Changing an antibody Fv against a Cyanovirin-N domain-containing protein

The target is a Cyanovirin-N domain-containing protein from leotiomyceta.

Target sequence: MQFSTLAFMPVAALLASTAYGAECYSQGHDTNCLNRDGAYSFRQSYCGGNEWQSNGIRYYTGSNGFRGSIDGENLPSQQSCWDSTQNIIDQCIGHKNGGFYTGGGWNVNFNFCT

Starting Fv, numbered sequentially along each chain: VH: DVQLKQSGPGLVQPSQSLSITCTVSGFSLTDYGIHWVRQSPGKGLEWLGVILPYGREYYNAAFISRLTISKDNSKSQVFFKMNSLQANDTGIYYCGREVRPLTIDYWGQGTSVTVSS VL: DIQMTQTTSSLSASLGDRVTISCRASQDISKYLNWYQQKPDGTVKLLIYYASTLQSGVPSRFSGSGSGTDYSLTISNLEQEDIATYFCQQGYSLPVTFGGGTKLEIK

All structures and binding effects here come from computation rather than measurement.

Q: Light-chain Gly91 to Thr: keep or toss, binding-wise?

A: Toss; predicted binding is far worse. In the parent, the starting design, the Gly91 backbone hydrogen-bonds to target Arg67. The candidate has no reliable pose, so the cause is uncertain, but a branched side chain may crowd this spot or bend the backbone away.

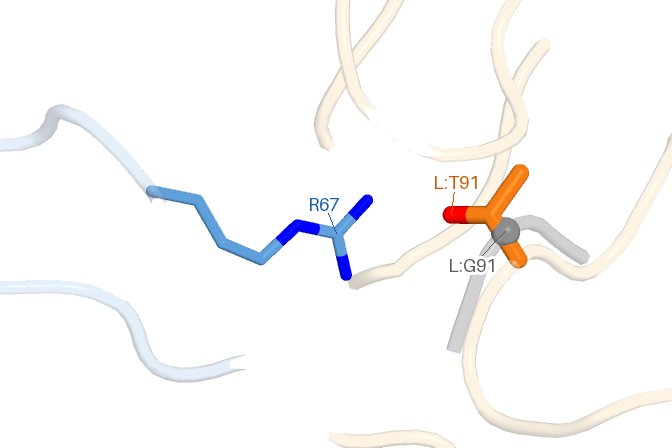
Light-chain Gly91 to Thr laid onto the parent's pose, with the old residue gray, the new one orange and target Arg67 blue. Here and below, any dashes link polar atoms that lie close in one sampled model; a bond that most other predictions lack is treated as absent in the text.

Q: Would heavy-chain Thr30 to Trp, Glu98 to Lys and Arg100 to Tyr together be considered affinity-maturing?

A: No, they sharply erode predicted affinity. Of the three original residues, only Arg100 makes steady contact, resting against target Thr114. The candidate cannot be placed with confidence, and the effects of added bulk and altered charge cannot be separated.

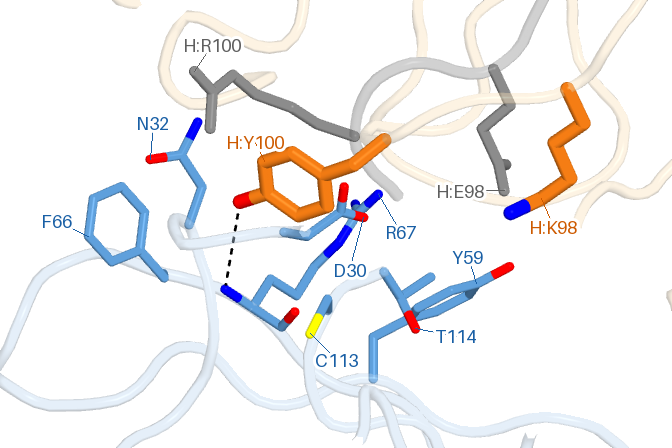
Heavy-chain Arg100 to Tyr and Glu98 to Lys, with target Asp30, Tyr59, Arg67 and Thr114.

Q: How would heavy-chain Leu52 to Phe change the binder's engagement with the target?

A: It strengthens modelled engagement. In CDR-H2, Leu52 only grazes target Ile57 and Asp71, whereas Phe packs against Ile57. The larger ring probably reaches this hydrophobic strand residue more easily. This candidate becomes the parent.

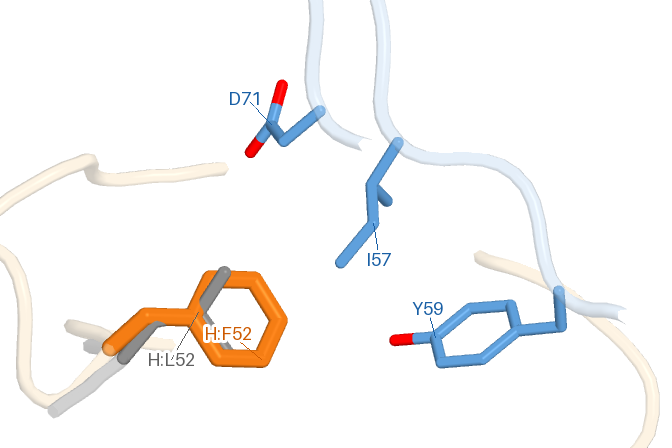
Heavy-chain Leu52 to Phe, with target Ile57, Tyr59 and Asp71.

Q: What verdict describes the binding consequence of heavy-chain Tyr54 to Phe, Arg56 to Glu and Tyr58 to Trp?

A: Decline, and the predicted drop is large. In the parent, both tyrosines hydrogen-bond to target Asp71, and Arg56 forms salt bridges with target Asp71 and Glu73. No trustworthy pose emerges. Removing both hydroxyls and facing two acids with a third is plausibly costly, though no single change can be blamed.

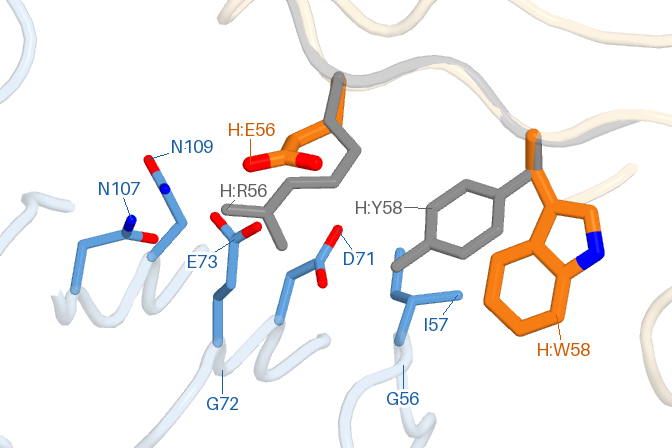
Heavy-chain Arg56 to Glu and Tyr58 to Trp laid onto the parent's pose, with target Ile57, Asp71 and Glu73.

Q: Heavy-chain Thr30 to Ile with Tyr58 to Ile: keep or toss?

A: Toss; binding is expected to worsen greatly. The parent's Thr30 backbone bonds to target Gln27, while Tyr58 lies against target Gly56, Ile57 and Asp71, hydrogen-bonding to Asp71 and the Ile57 backbone. The candidate's placement is uncertain. An Ile side chain cannot supply the tyrosine's hydrogen bonds, which may contribute.

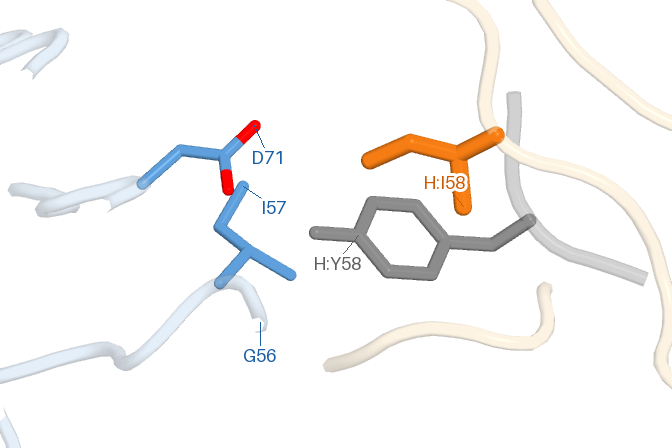
Heavy-chain Tyr58 to Ile, with target Gly56, Ile57 and Asp71.

Q: Would heavy-chain Thr30 to Ile, Asp31 to Lys and Thr103 to Val count as affinity-maturing?

A: Yes, predicted affinity rises. In CDR-H1, Ile30 and Lys31 both lie against target Gln27, giving up their predecessors' hydrogen bonds to it, and Lys31 adds a salt bridge with target Asp30. Position 103 makes no lasting contact before or after. Reversing a charge near a target acid is a plausible benefit, but it is not tested alone. All three changes carry forward.

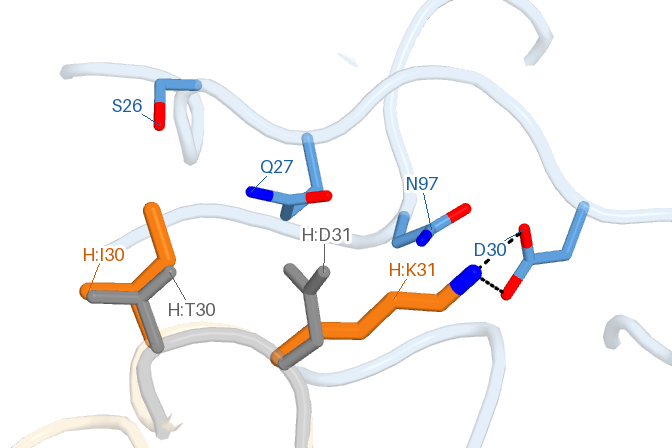
Heavy-chain Asp31 to Lys and Thr30 to Ile, with target Ser26, Gln27 and Asp30.

Q: How would heavy-chain Lys31 to Thr and Phe52 to Trp alter engagement?

A: They greatly weaken modelled engagement. Thr cannot reproduce the salt bridge from Lys31 to target Asp30, and Trp may be too bulky where Phe52 meets target Ile57. Both ideas remain guesses, since the candidate finds no dependable pose.

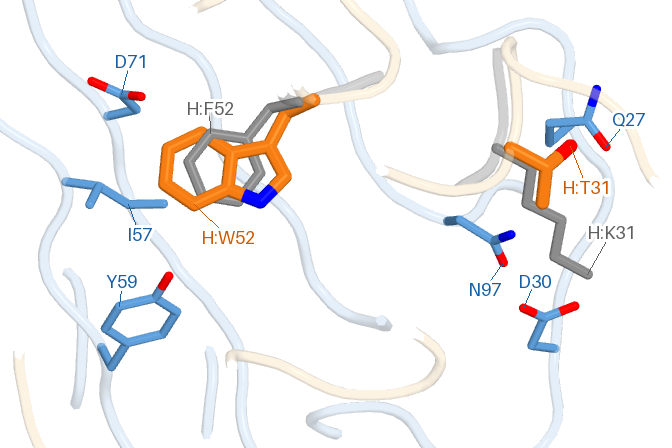
Heavy-chain Phe52 to Trp and Lys31 to Thr laid onto the parent's pose, with target Gln27, Asp30 and Ile57.

Q: What follows for binding from heavy-chain Pro101 to Phe with Ile104 to Met?

A: Improvement, by prediction. In CDR-H3, Pro101 touches target Tyr59, Arg67 and Thr114; Phe instead covers Ile57, Tyr59 and Thr114, a largely hydrophobic patch that should suit a ring. Position 104 has no steady contact either way, though Met could act indirectly.

The pose also shifts. Heavy-chain Lys31 trades target Asp30 for a salt bridge with Glu23 and a bond to the Cys24 backbone, and heavy-chain Tyr32 meets target Ser26. Heavy-chain Phe52 leaves target Ile57, and heavy-chain Arg56 loses its bond to target Asn107. Both changes join the parent.

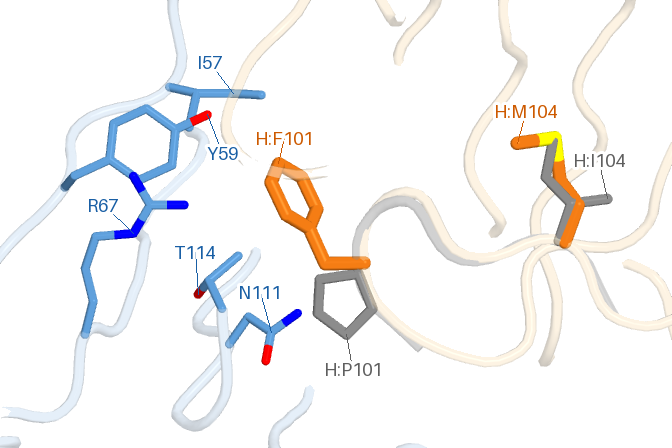
Heavy-chain Pro101 to Phe and Ile104 to Met, the old binder laid onto the new pose, with target Ile57, Tyr59, Arg67 and Thr114.

Q: Heavy-chain Tyr54 to Ile with light-chain Leu94 to Gly: keep or toss?

A: Toss; computed binding falls steeply. Tyr54 hydrogen-bonds to target Asp71 and nestles against target Phe100, Asn107 and Asn109, while Leu94 merely brushes target Ile57 and Tyr59. The new contacts cannot be read reliably. Losing the tyrosine seems the likelier cause, but Gly might also loosen CDR-L3.

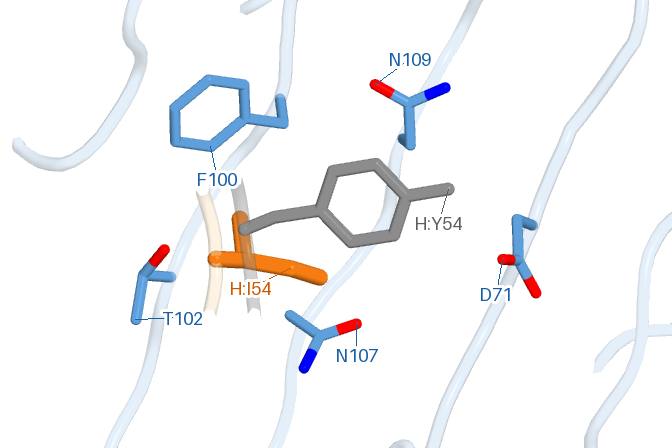
Heavy-chain Tyr54 to Ile laid onto the parent's pose, with target Asp71, Phe100, Asn107 and Asn109.

Q: Do heavy-chain Phe52 to Val and Phe101 to Tyr mature affinity?

A: No, they are predicted to erode it severely. Phe52 now only skims target Asp71, while Phe101 covers target Ile57, Tyr59 and Thr114. With no convincing pose, the reason is unclear: Val may leave a cavity, or the added hydroxyl may fit the patch poorly.

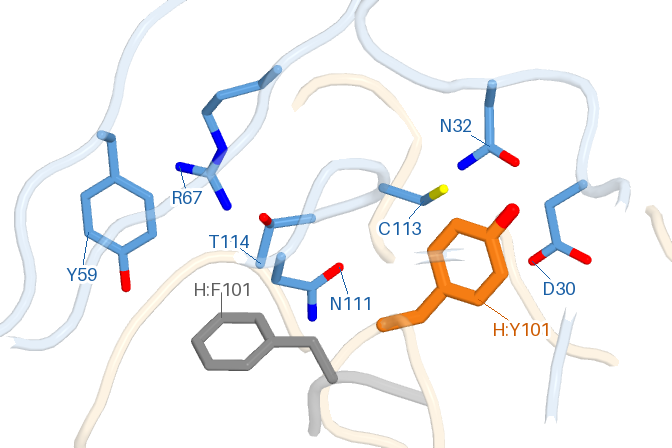
Heavy-chain Phe101 to Tyr laid onto the parent's pose, with target Tyr59, Arg67 and Thr114.

Q: How would light-chain Tyr92 to Leu and Ser93 to Arg affect engagement?

A: They weaken predicted engagement considerably. Leu92 keeps the backbone hydrogen bond to target Arg67 but loses the tyrosine's packing there. Ser93 lightly touches target Tyr59, whereas Arg93 finds no steady partner. The pose shifts, and heavy-chain Lys31 loses target Glu23 and Cys24, so the cost may extend across the interface.

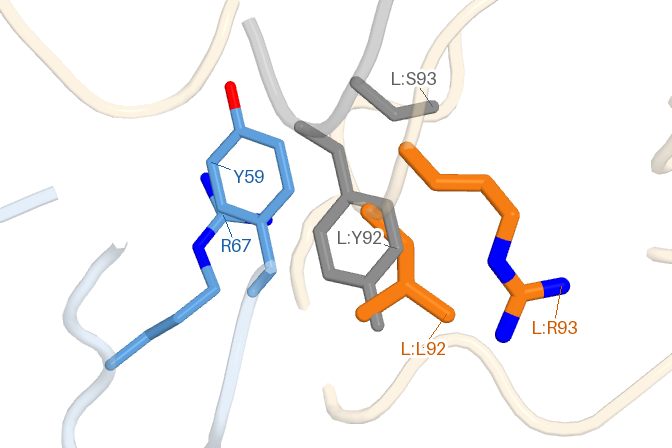
Light-chain Tyr92 to Leu and Ser93 to Arg, with target Tyr59 and Arg67.

Q: Which word sums up the binding effect of heavy-chain Tyr32 to His with Tyr54 to Phe?

A: Decline, computed to be steep. His32 replaces packing against target Ser26 with a hydrogen bond. Phe54 still touches target Phe100 and Asn107 but loses Asp71 and Asn109, and heavy-chain Arg56 loses its salt bridge to target Glu73. The missing hydroxyl at position 54 is a reasonable suspect, although His32 may share the blame.

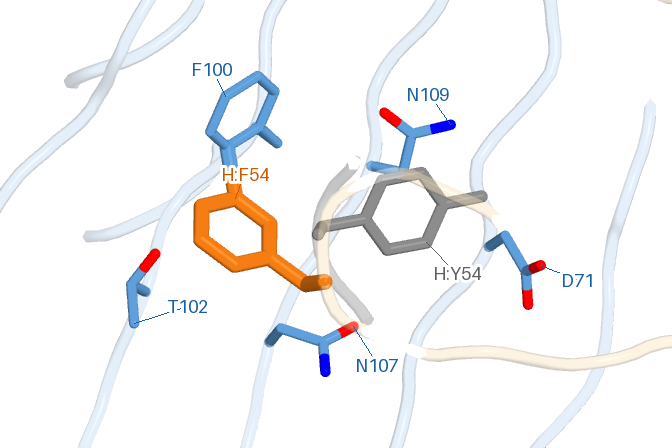
Heavy-chain Tyr54 to Phe, with target Asp71, Phe100, Asn107 and Asn109.

Q: Heavy-chain Phe52 to Arg: keep or toss, binding-wise?

A: Toss; modelled binding is much worse. Arg turns a glancing contact with target Asp71 into a salt bridge, but heavy-chain Tyr54 loses its hydrogen bond and packing there, and heavy-chain Pro53 leaves target Phe100. The new charge appears to displace an existing partner of Asp71.

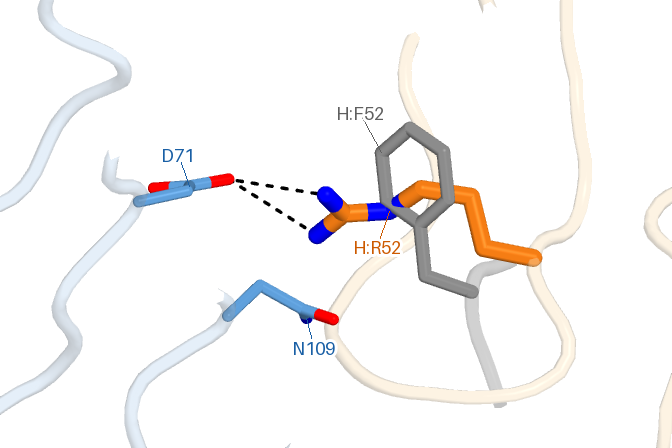
Heavy-chain Phe52 to Arg, with target Asp71 and Asn109.

Q: Would heavy-chain Arg56 to His be considered an affinity-maturing change?

A: No, expected affinity drops sharply. His hydrogen-bonds to target Asp71, Glu73 and Asn107, but the arginine's salt bridges to the acids disappear. The pose shifts too, taking heavy-chain Lys31 away from target Glu23. A mostly neutral ring seems a poor substitute for a positive charge here.

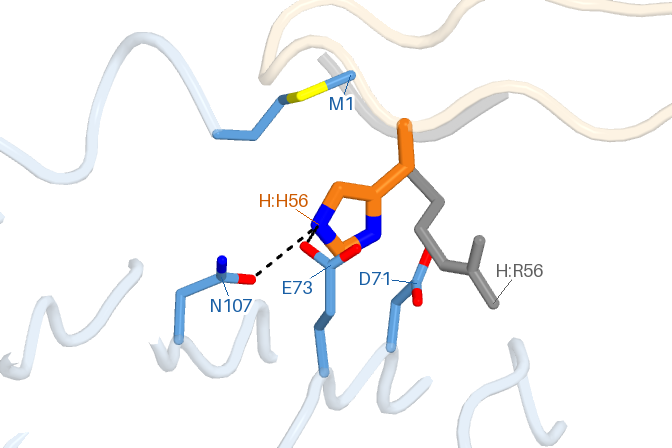
Heavy-chain Arg56 to His, the old binder laid onto the new pose, with target Asp71, Glu73 and Asn107.

Q: How would heavy-chain Tyr58 to Arg and Val99 to His, with light-chain Tyr92 to Phe, change engagement?

A: They leave predicted engagement far weaker. Arg58 forms salt bridges with target Asp71 and Glu73 but gives up the tyrosine's hold on target Ile57. His99 hydrogen-bonds to target Gln27 and Asp30, where Val simply rests against Gln27. Phe92 retains only the backbone bond to target Arg67. The pose moves, and the new polar contacts apparently fail to offset the losses.

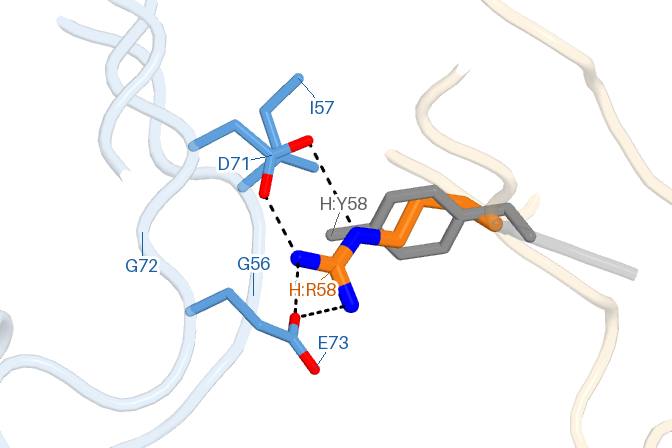
Heavy-chain Tyr58 to Arg, with target Gly56, Ile57, Asp71 and Glu73.

Q: What is the binding consequence of heavy-chain Pro53 to Lys, Tyr58 to Phe and Val99 to Ala?

A: Decline, predicted to be large. The binder adopts a different pose: position 53 leaves target Phe100 for a salt bridge with target Asp71, position 58 leaves target Ile57 and Asp71 for Phe100, and position 99 loses target Gln27. So broad a rearrangement cannot be traced to one change.

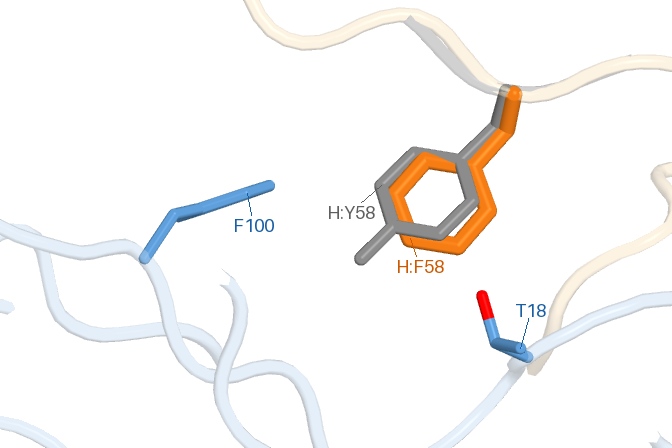
Heavy-chain Tyr58 to Phe, the old binder laid onto the new pose, with target Thr18 and Phe100.

Q: Light-chain Tyr92 to Val: keep or toss?

A: Toss; predicted binding worsens. Val preserves the backbone bond to target Arg67 but no longer packs against it, and light-chain Tyr32 loses its bond to the target Thr114 backbone. Candidates carrying Leu or Phe here also lack that packing, suggesting that tyrosine fits particularly well.

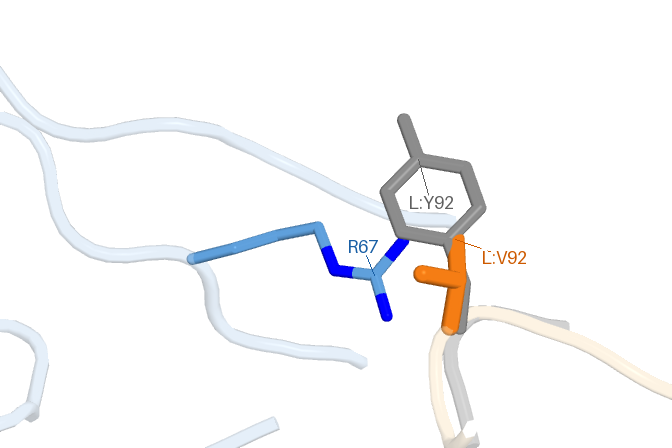
Light-chain Tyr92 to Val, with target Arg67.

The best design overall carries heavy-chain Thr30 to Ile, Asp31 to Lys, Leu52 to Phe, Pro101 to Phe, Thr103 to Val and Ile104 to Met, with the light chain unchanged. It is predicted to bind far better than the start, and its interface is modelled with confidence.

Final sequence: VH: DVQLKQSGPGLVQPSQSLSITCTVSGFSLIKYGIHWVRQSPGKGLEWLGVIFPYGREYYNAAFISRLTISKDNSKSQVFFKMNSLQANDTGIYYCGREVRFLVMDYWGQGTSVTVSS VL: DIQMTQTTSSLSASLGDRVTISCRASQDISKYLNWYQQKPDGTVKLLIYYASTLQSGVPSRFSGSGSGTDYSLTISNLEQEDIATYFCQQGYSLPVTFGGGTKLEIK

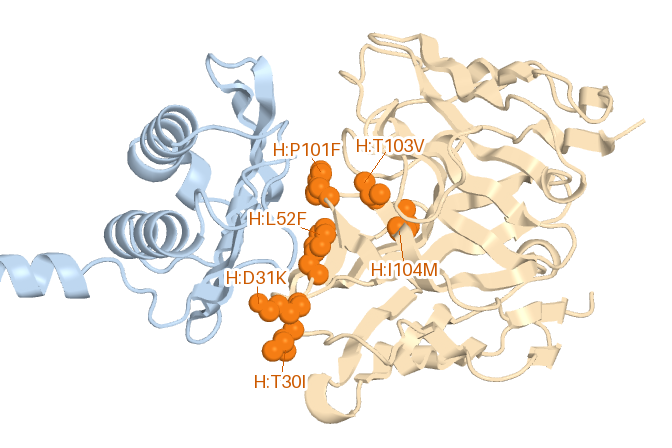
The final complex, with the target pale blue, the binder pale orange and side chains that differ from the start as orange spheres.

The predictions favor a binder that surrounds target Asp71 with heavy-chain Tyr54, Arg56 and Tyr58. The tyrosines supply hydrogen bonds and packing, and the arginine supplies a positive charge that also reaches target Glu73. They favor Phe at heavy-chain position 52, the only gain shown by a lone change. Heavy-chain Phe101 over target Ile57 and Tyr59, and heavy-chain Lys31 beside target Glu23, also look useful, though each arrives with other changes. Near target Arg67, light-chain Gly91 and Tyr92 are best retained.

The predictions disfavor replacing those tyrosines, removing the charge at heavy-chain position 56, or adding positive residues that compete for target Asp71. A new salt bridge there does not appear to repay the loss of an established tyrosine contact.